# Editing an antibody Fv against an HxlR family transcriptional regulator

Target, whose residues carry no prefix: MRTEMTATSEREVPMPRRPEVCPVEDWLSFLGHRWNALVLWQLSAGPKRHGDLMARLPGITAKVLSERLDGLSRRGLVERDAVAAFPRGVVYSLTSGGRQVVAILDQFETLPQSFARLDAAL

Starting Fv, numbered sequentially along each chain, with H: for heavy and L: for light: VH: EVQLVESGGGLVQPGGSLRLSCAASGFTYSYYYDHWVRQAPGKGLEWVASIDSENGITSYADSVKGRFTISADTSKNTAYLQMNSLRAEDTAVYYCARSLPTLFSLLANQPIARFQYWGQGTLVTVSS VL: DIQMTQSPSSLSASVGDRVTITCRASQSVAFFLAWYQQKPGKAPKLLIYSADKLQSGVPSRFSGSRSGTDFTLTISSLQPEDFATYYCQQYFELPLTFGQGTKVEIK

All structures and binding changes here come from computation, not from experimental observation.

## Step 1: H:F104N

Problem. H:F104, in CDR-H3, rests against A37, W41, V102, L105 and D106. Is the Fv predicted to bind better or worse after H:F104N?

Solution. Much worse, and the model cannot place the variant reliably. A small polar amide is probably a poor substitute for a ring on this largely nonpolar patch. The starting design remains the current lead.

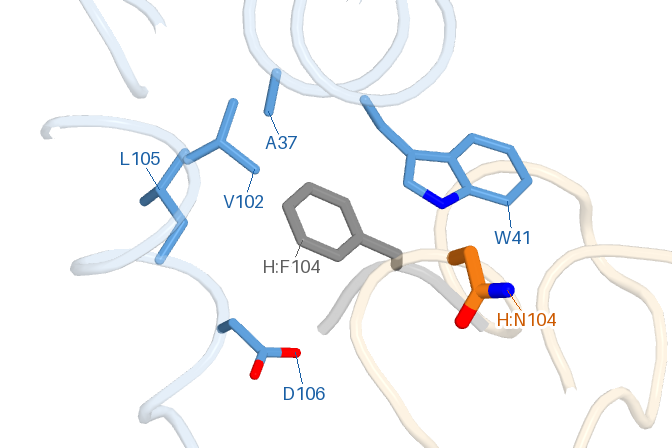
H:F104N overlaid on the earlier pose near A37, W41, V102, L105 and D106, with the old side chain gray, the new one orange and target residues blue. These views use one predicted model apiece and draw its polar contacts as dashes; the text follows the consensus of the predictions, so the two can differ.

## Step 2: H:S30M

Problem. H:S30, in CDR-H1, only grazes Q113 and R117. Is the H:S30M variant expected to hold the target as well as before?

Solution. Yes, about as well. Methionine brushes the same residues just as lightly, suggesting that its extra length finds nothing to fill. The edit is not kept.

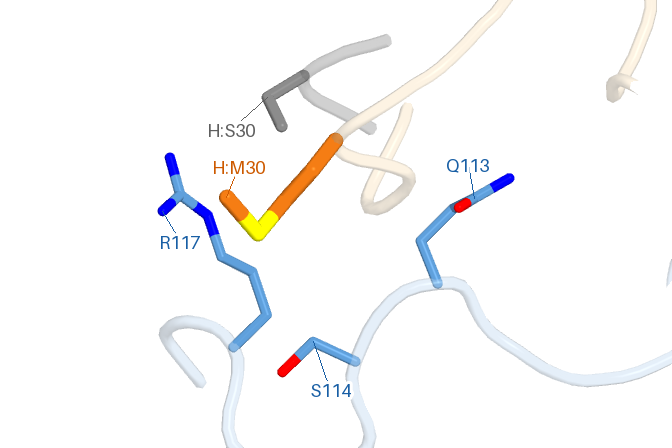
H:S30M with Q113, S114 and R117.

## Step 3: H:Y31Q + H:Q110R

Problem. Neither H:Y31 in CDR-H1 nor H:Q110 in CDR-H3 touches the target consistently. How does H:Y31Q + H:Q110R affect the computed favourability of binding?

Solution. It goes up. H:Q31 still makes no lasting contact, but H:R110 lies against W41 and hydrogen-bonds to the backbone of R56. Arginine's long, flat-tipped side chain suits both jobs and may explain the gain, though neither edit is tested alone. The pair gives the new current lead.

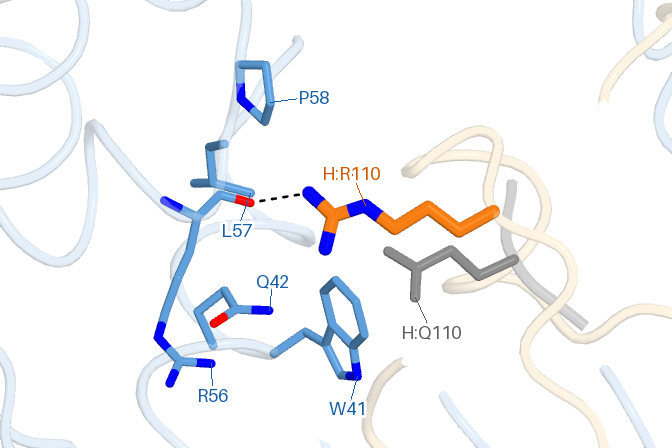
H:Q110R with W41, Q42, R56, L57 and P58.

## Step 4: H:Y29H + L:S28G + L:Y49T + L:F92L

Problem. In the current lead, H:Y29 has no persistent contact and the framework residue L:Y49 skims E109. L:S28, in CDR-L1, touches A45 and hydrogen-bonds to its backbone, while L:F92, in CDR-L3, covers W41, Q42 and A45. What is the predicted verdict on H:Y29H + L:S28G + L:Y49T + L:F92L?

Solution. Unfavourable: much weaker binding, with no dependable pose. Losing both the serine hydroxyl and the phenyl ring could loosen the hold around A45, but the blame cannot be assigned to one edit. All are dropped.

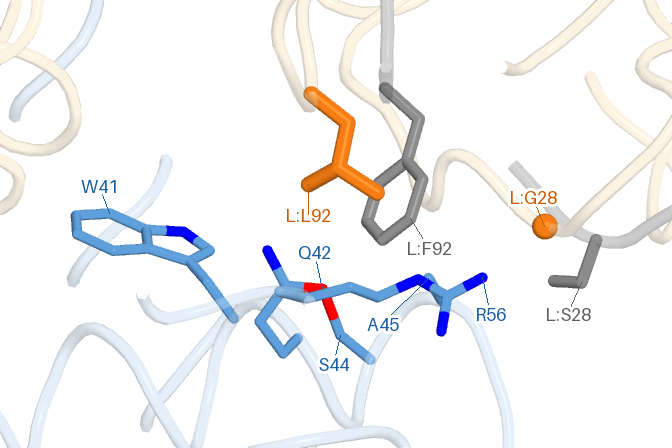
L:F92L and L:S28G with W41, Q42, S44, A45 and R56.

## Step 5: H:R110N + H:R114P + L:S28Y + L:F92W

Problem. H:R110 meets W41 and the R56 backbone, and H:R114 in CDR-H3 forms a salt bridge with E109. L:S28 and L:F92 both touch A45, the latter also W41 and Q42. Should we expect H:R110N + H:R114P + L:S28Y + L:F92W to leave binding intact or change it?

Solution. The prediction is a large change for the worse, and the complex is too uncertain to read. Proline cannot make the salt bridge, asparagine lacks arginine's reach, and the larger rings may crowd A45. Any of these could contribute, and none is kept.

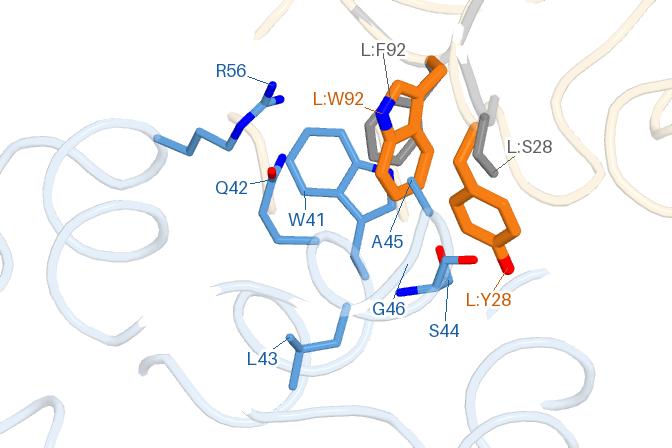
L:F92W and L:S28Y overlaid on the earlier pose near W41, Q42, S44, A45 and R56.

## Step 6: H:L107F + L:E93D

Problem. H:L107 in CDR-H3 leans on L38, and L:E93 in CDR-L3 pairs with R56. What happens to modelled binding when the Fv carries H:L107F + L:E93D?

Solution. It probably deteriorates sharply, and no trustworthy pose emerges. Both edits preserve chemical class but alter geometry: the ring may be too wide beside L38, or aspartate too short to reach R56. The current lead stands.

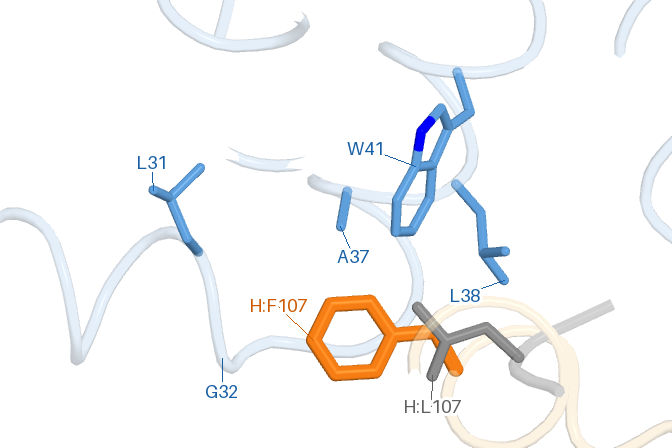
H:L107F with L31, G32, A37, L38 and W41.

## Step 7: H:A108L

Problem. The methyl group of H:A108, in CDR-H3, sits against W41. Would H:A108L make predicted binding better or worse?

Solution. Far worse. The pose shifts, with H:L108 touching L38 and hydrogen-bonding through its backbone to R34. New contacts include H:L103 with W41 and H:T102 with E109, but H:L103 leaves L105 and H:F104 leaves A37 and V102. In this setting, the added bulk seems to displace the loop from its nonpolar patch. The edit is discarded.

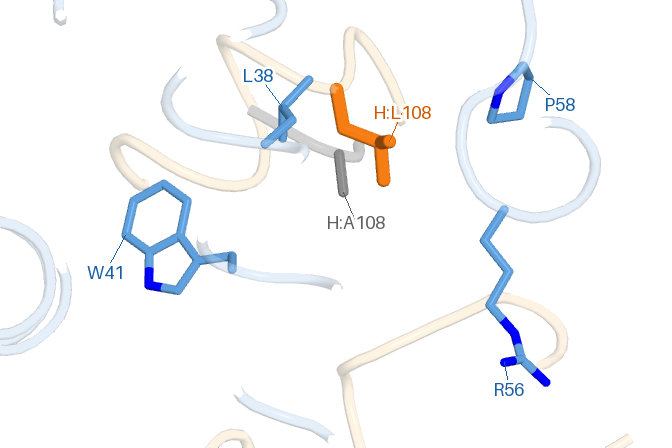
H:A108L with L38, W41, R56 and P58.

## Step 8: H:Y29F

Problem. H:Y29, in CDR-H1, has no regular partner on the target in the current lead. Does the H:Y29F variant hold on as well in the model?

Solution. Yes, much the same. Phenylalanine is equally unengaged, so the hydroxyl apparently contributes little here. The current lead keeps its tyrosine.

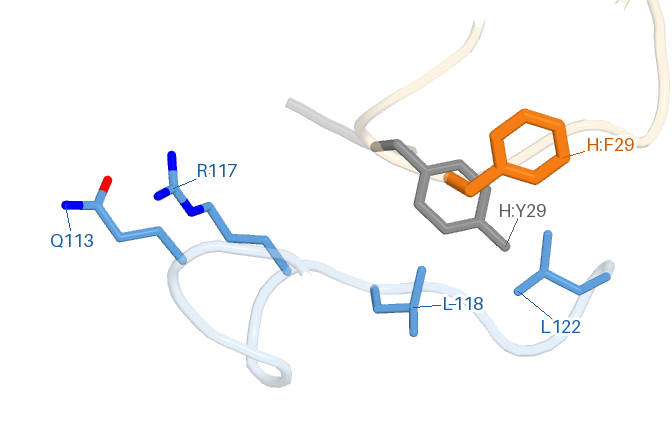
H:Y29F with Q113, R117, L118 and L122.

## Step 9: H:S30G + H:F104N + L:S28N + L:S50D

Problem. H:S30 brushes R117, and H:F104 fills the patch between A37, W41, V102, L105 and D106. L:S28 hydrogen-bonds to the A45 backbone, and L:S50 in CDR-L2 to D106. How does the computed favourability of binding respond to H:S30G + H:F104N + L:S28N + L:S50D?

Solution. It falls steeply, leaving no credible pose. H:F104N is damaging alone in step 1 and could be enough to explain this. L:S50D may also set a negative charge against D106. Nothing carries forward.

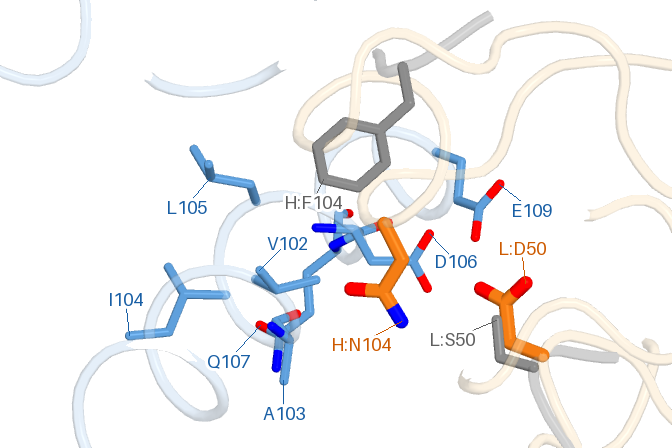
H:F104N and L:S50D overlaid on the earlier pose near V102, A103, L105, D106 and E109.

## Step 10: H:F104L

Problem. H:F104 still contacts A37, W41, V102, L105 and D106. What is the model's binding verdict on H:F104L?

Solution. Favourable: stronger predicted binding, in a shifted pose. H:L104 retains W41, L105 and D106 and forms a backbone-to-backbone hydrogen bond with L105. H:L103 forms another with F108, H:R114 bonds to the D106 backbone, and H:Y29 reaches T110, although H:R110 loses its bond to R56.

Unlike asparagine, leucine stays nonpolar, and being smaller than phenylalanine it may let the backbones approach more closely. This variant becomes the current lead.

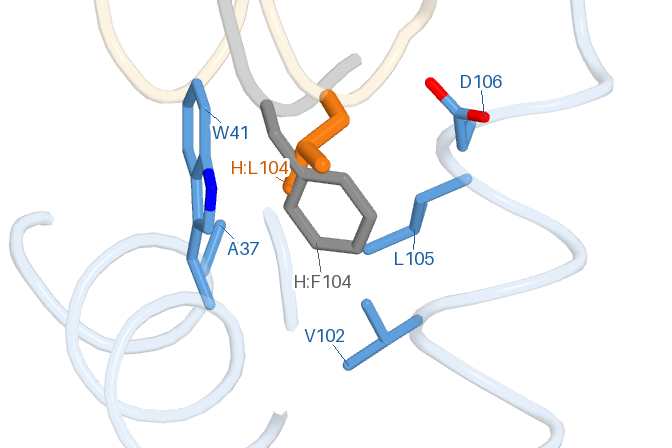
H:F104L with A37, W41, V102, L105 and D106, the old binder overlaid on the new pose.

## Step 11: H:A108L

Problem. With H:L104 in place, H:A108 touches both L38 and W41. Should we now expect H:A108L to preserve binding or change it?

Solution. Predicted binding changes greatly for the worse, and the model settles on no clear pose. The surroundings may again fail to accommodate leucine, though there are no contacts to confirm it. Alanine stays.

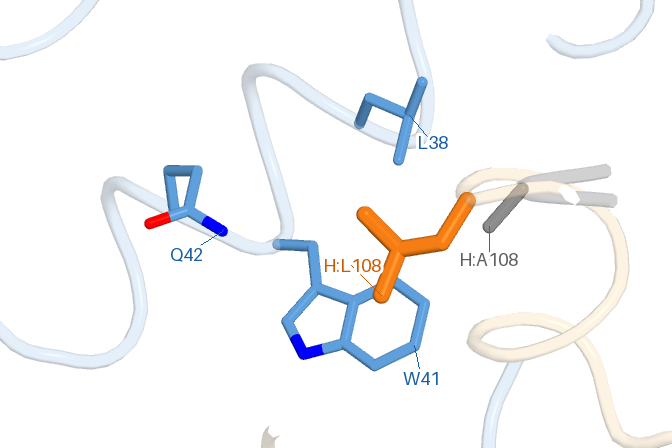
H:A108L overlaid on the earlier pose near L38, W41 and Q42.

## Step 12: H:Y29F + H:G56D + H:L104F + H:A108S

Problem. H:Y29 touches T110, while H:G56 in CDR-H2 has no stable contact. H:L104 meets W41, L105 and D106 and bonds to the L105 backbone, and H:A108 meets L38 and W41. What happens to predicted binding with H:Y29F + H:G56D + H:L104F + H:A108S?

Solution. It deteriorates badly, and the pose moves. H:F29 only grazes Q113, H:D56 stays unengaged, and H:S108 keeps W41 but not L38. H:F104 touches W41, V102 and L105 without the backbone bond. The H:L103 bond to F108 and the H:R114 links to D106 also vanish, while L:Y49 gains T110. Undoing step 10 plausibly accounts for part of the loss, but the other edits may share in it. The set is rejected.

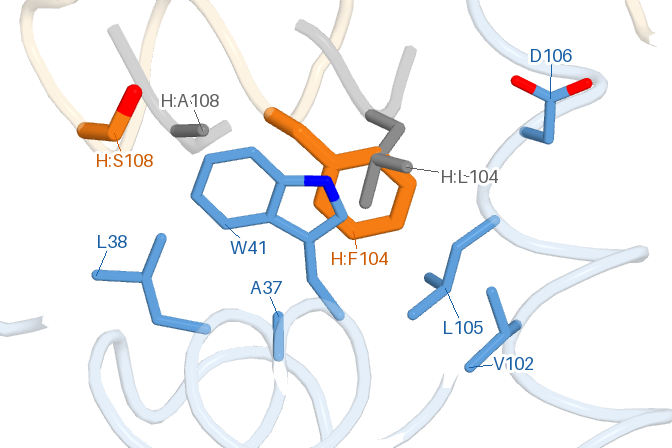
H:L104F and H:A108S with A37, L38, W41, V102, L105 and D106.

## Step 13: H:Y29F + H:S30A + H:A108L + L:Y91R

Problem. H:Y29 touches T110, H:S30 has no lasting contact, and H:A108 meets L38 and W41. L:Y91, in CDR-L3, lies against D106 and hydrogen-bonds to it. Is binding predicted to be better or worse after H:Y29F + H:S30A + H:A108L + L:Y91R?

Solution. Better. H:F29 and H:A30 make no consistent contact, but L:R91 forms a salt bridge with D106, and H:L108 spans A37, L38 and W41. H:T102 gains a hydrogen bond to D106 and H:L107 reaches G32. Meanwhile H:L104 and H:I112 release W41, and H:R114 loses its bond to the D106 backbone.

Since H:A108L alone fares badly in steps 7 and 11, its fit evidently depends on its companions. The new salt bridge may steady an arrangement with room for leucine, but no variant isolates that effect. All four edits enter the current lead.

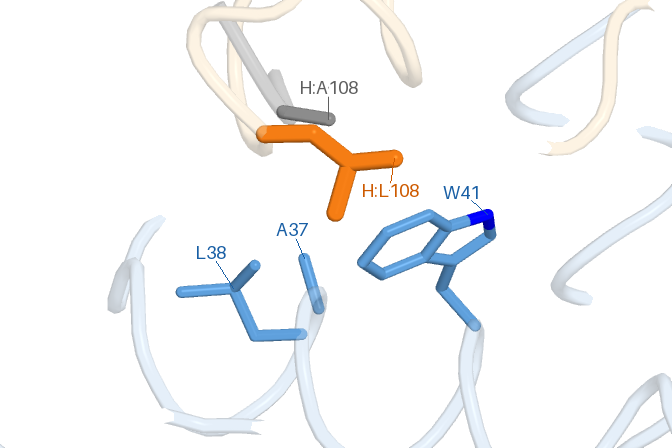
H:A108L with A37, L38 and W41.

## Step 14: L:A30L + L:F32K

Problem. In CDR-L1, L:A30 touches S44, and L:F32 rests on W41 and D106. Is the L:A30L + L:F32K variant expected to grip the target as well as before?

Solution. No, far less well. The pose shifts, L:L30 meets W41, and L:K32 touches W41 while forming salt bridges with D106 and E109. H:T102 gains a bond to E109 but stops resting on D106, H:L100 leaves E109, and H:L103 loses its backbone bond with L105. The new charge pairs apparently cannot repay the lost ring and the disturbed CDR-H3. Neither edit is kept.

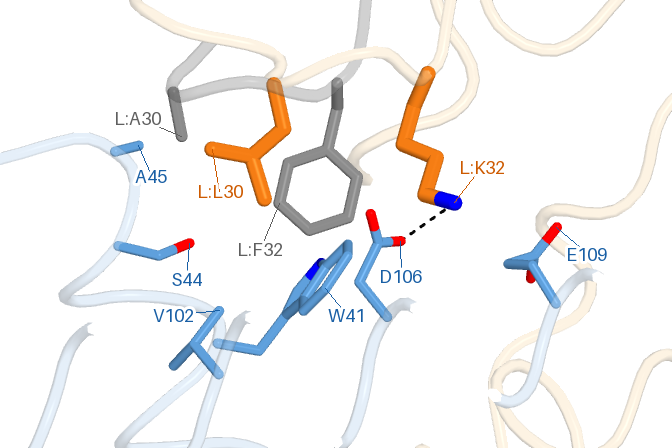
L:F32K and L:A30L with W41, S44, A45, V102, D106 and E109.

## Step 15: L:F31W

Problem. L:F31, in CDR-L1, covers V102, A103 and D106. What does L:F31W do to the computed favourability of binding?

Solution. It is essentially unaffected. L:W31 keeps V102 and A103 and trades D106 for S44. H:T28 gains a backbone bond with Q113 and H:F29 meets P112, but the H:T102 bond to D106 and the L:E93 bridge to R56 disappear. Gains and losses seem to cancel, and the current lead is unchanged.

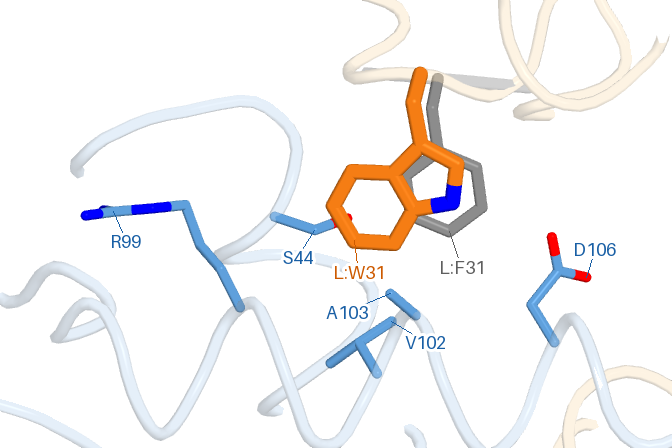
L:F31W with S44, R99, V102, A103 and D106.

## Step 16: H:L108W

Problem. H:L108 nestles against A37, L38 and W41. What is the predicted verdict on H:L108W?

Solution. Unfavourable: much weaker binding. H:W108 keeps L38 and W41 but exchanges A37 for L57, and H:T28 gains a backbone bond with Q113. H:R110 comes away from W41. The indole may be too large for this spot, although these modest contact changes do not fully explain so large a drop. Leucine stays.

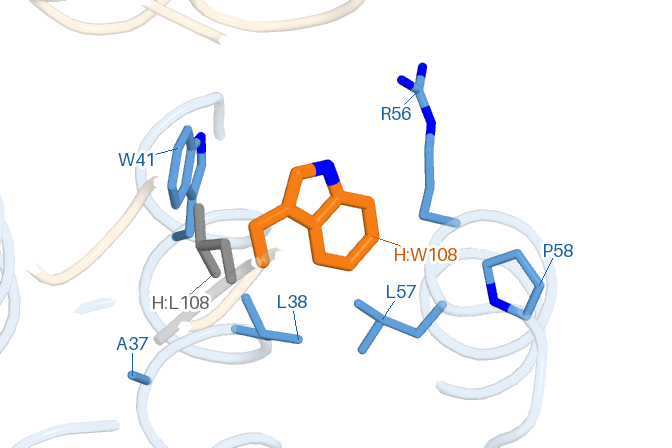
H:L108W with A37, L38, W41, R56, L57 and P58.

## The overall best design

The design from step 13 is the best, with far better predicted binding than the start and a confidently modelled interface. It carries H:Y29F + H:S30A + H:Y31Q + H:F104L + H:A108L + H:Q110R + L:Y91R.

Its sequence: VH: EVQLVESGGGLVQPGGSLRLSCAASGFTFAQYYDHWVRQAPGKGLEWVASIDSENGITSYADSVKGRFTISADTSKNTAYLQMNSLRAEDTAVYYCARSLPTLLSLLLNRPIARFQYWGQGTLVTVSS VL: DIQMTQSPSSLSASVGDRVTITCRASQSVAFFLAWYQQKPGKAPKLLIYSADKLQSGVPSRFSGSRSGTDFTLTISSLQPEDFATYYCQQRFELPLTFGQGTKVEIK

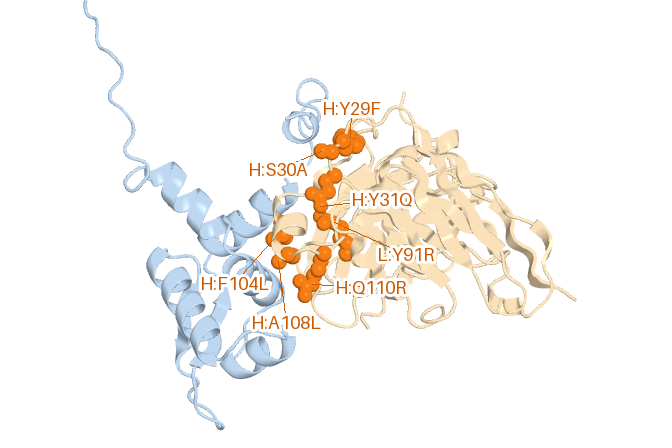
The whole final complex, with the target pale blue, the binder pale orange and side chains that differ from the start shown as orange spheres.

## What this target wants from a binder

The predictions favour a nonpolar CDR-H3 laid across A37, L38, W41, L105 and F108. Leucines at H:103, H:104, H:107 and H:108 supply it, with H:103 and H:104 also pairing with the target's backbone. At H:104, leucine outdoes phenylalanine, and asparagine fares far worse. H:108 is conditional: leucine is favoured only alongside the other step 13 edits, and tryptophan is disfavoured even there.

Around this core, the best model has L:F32, L:F92 and H:R110 against W41, a ring at L:31 over V102 and A103, and small residues at L:28 and L:30 beside A45 and S44. Complementary charges complete it: L:R91 with D106, H:R114 with E109, and L:E93 with R56. Most of these are not tested singly, and the edits at H:29 and H:30 matter little on their own.

The predictions argue against a small polar residue at H:104, against added bulk at H:108 without supporting changes, and against extra salt bridges that come at the cost of the CDR-H3 fit.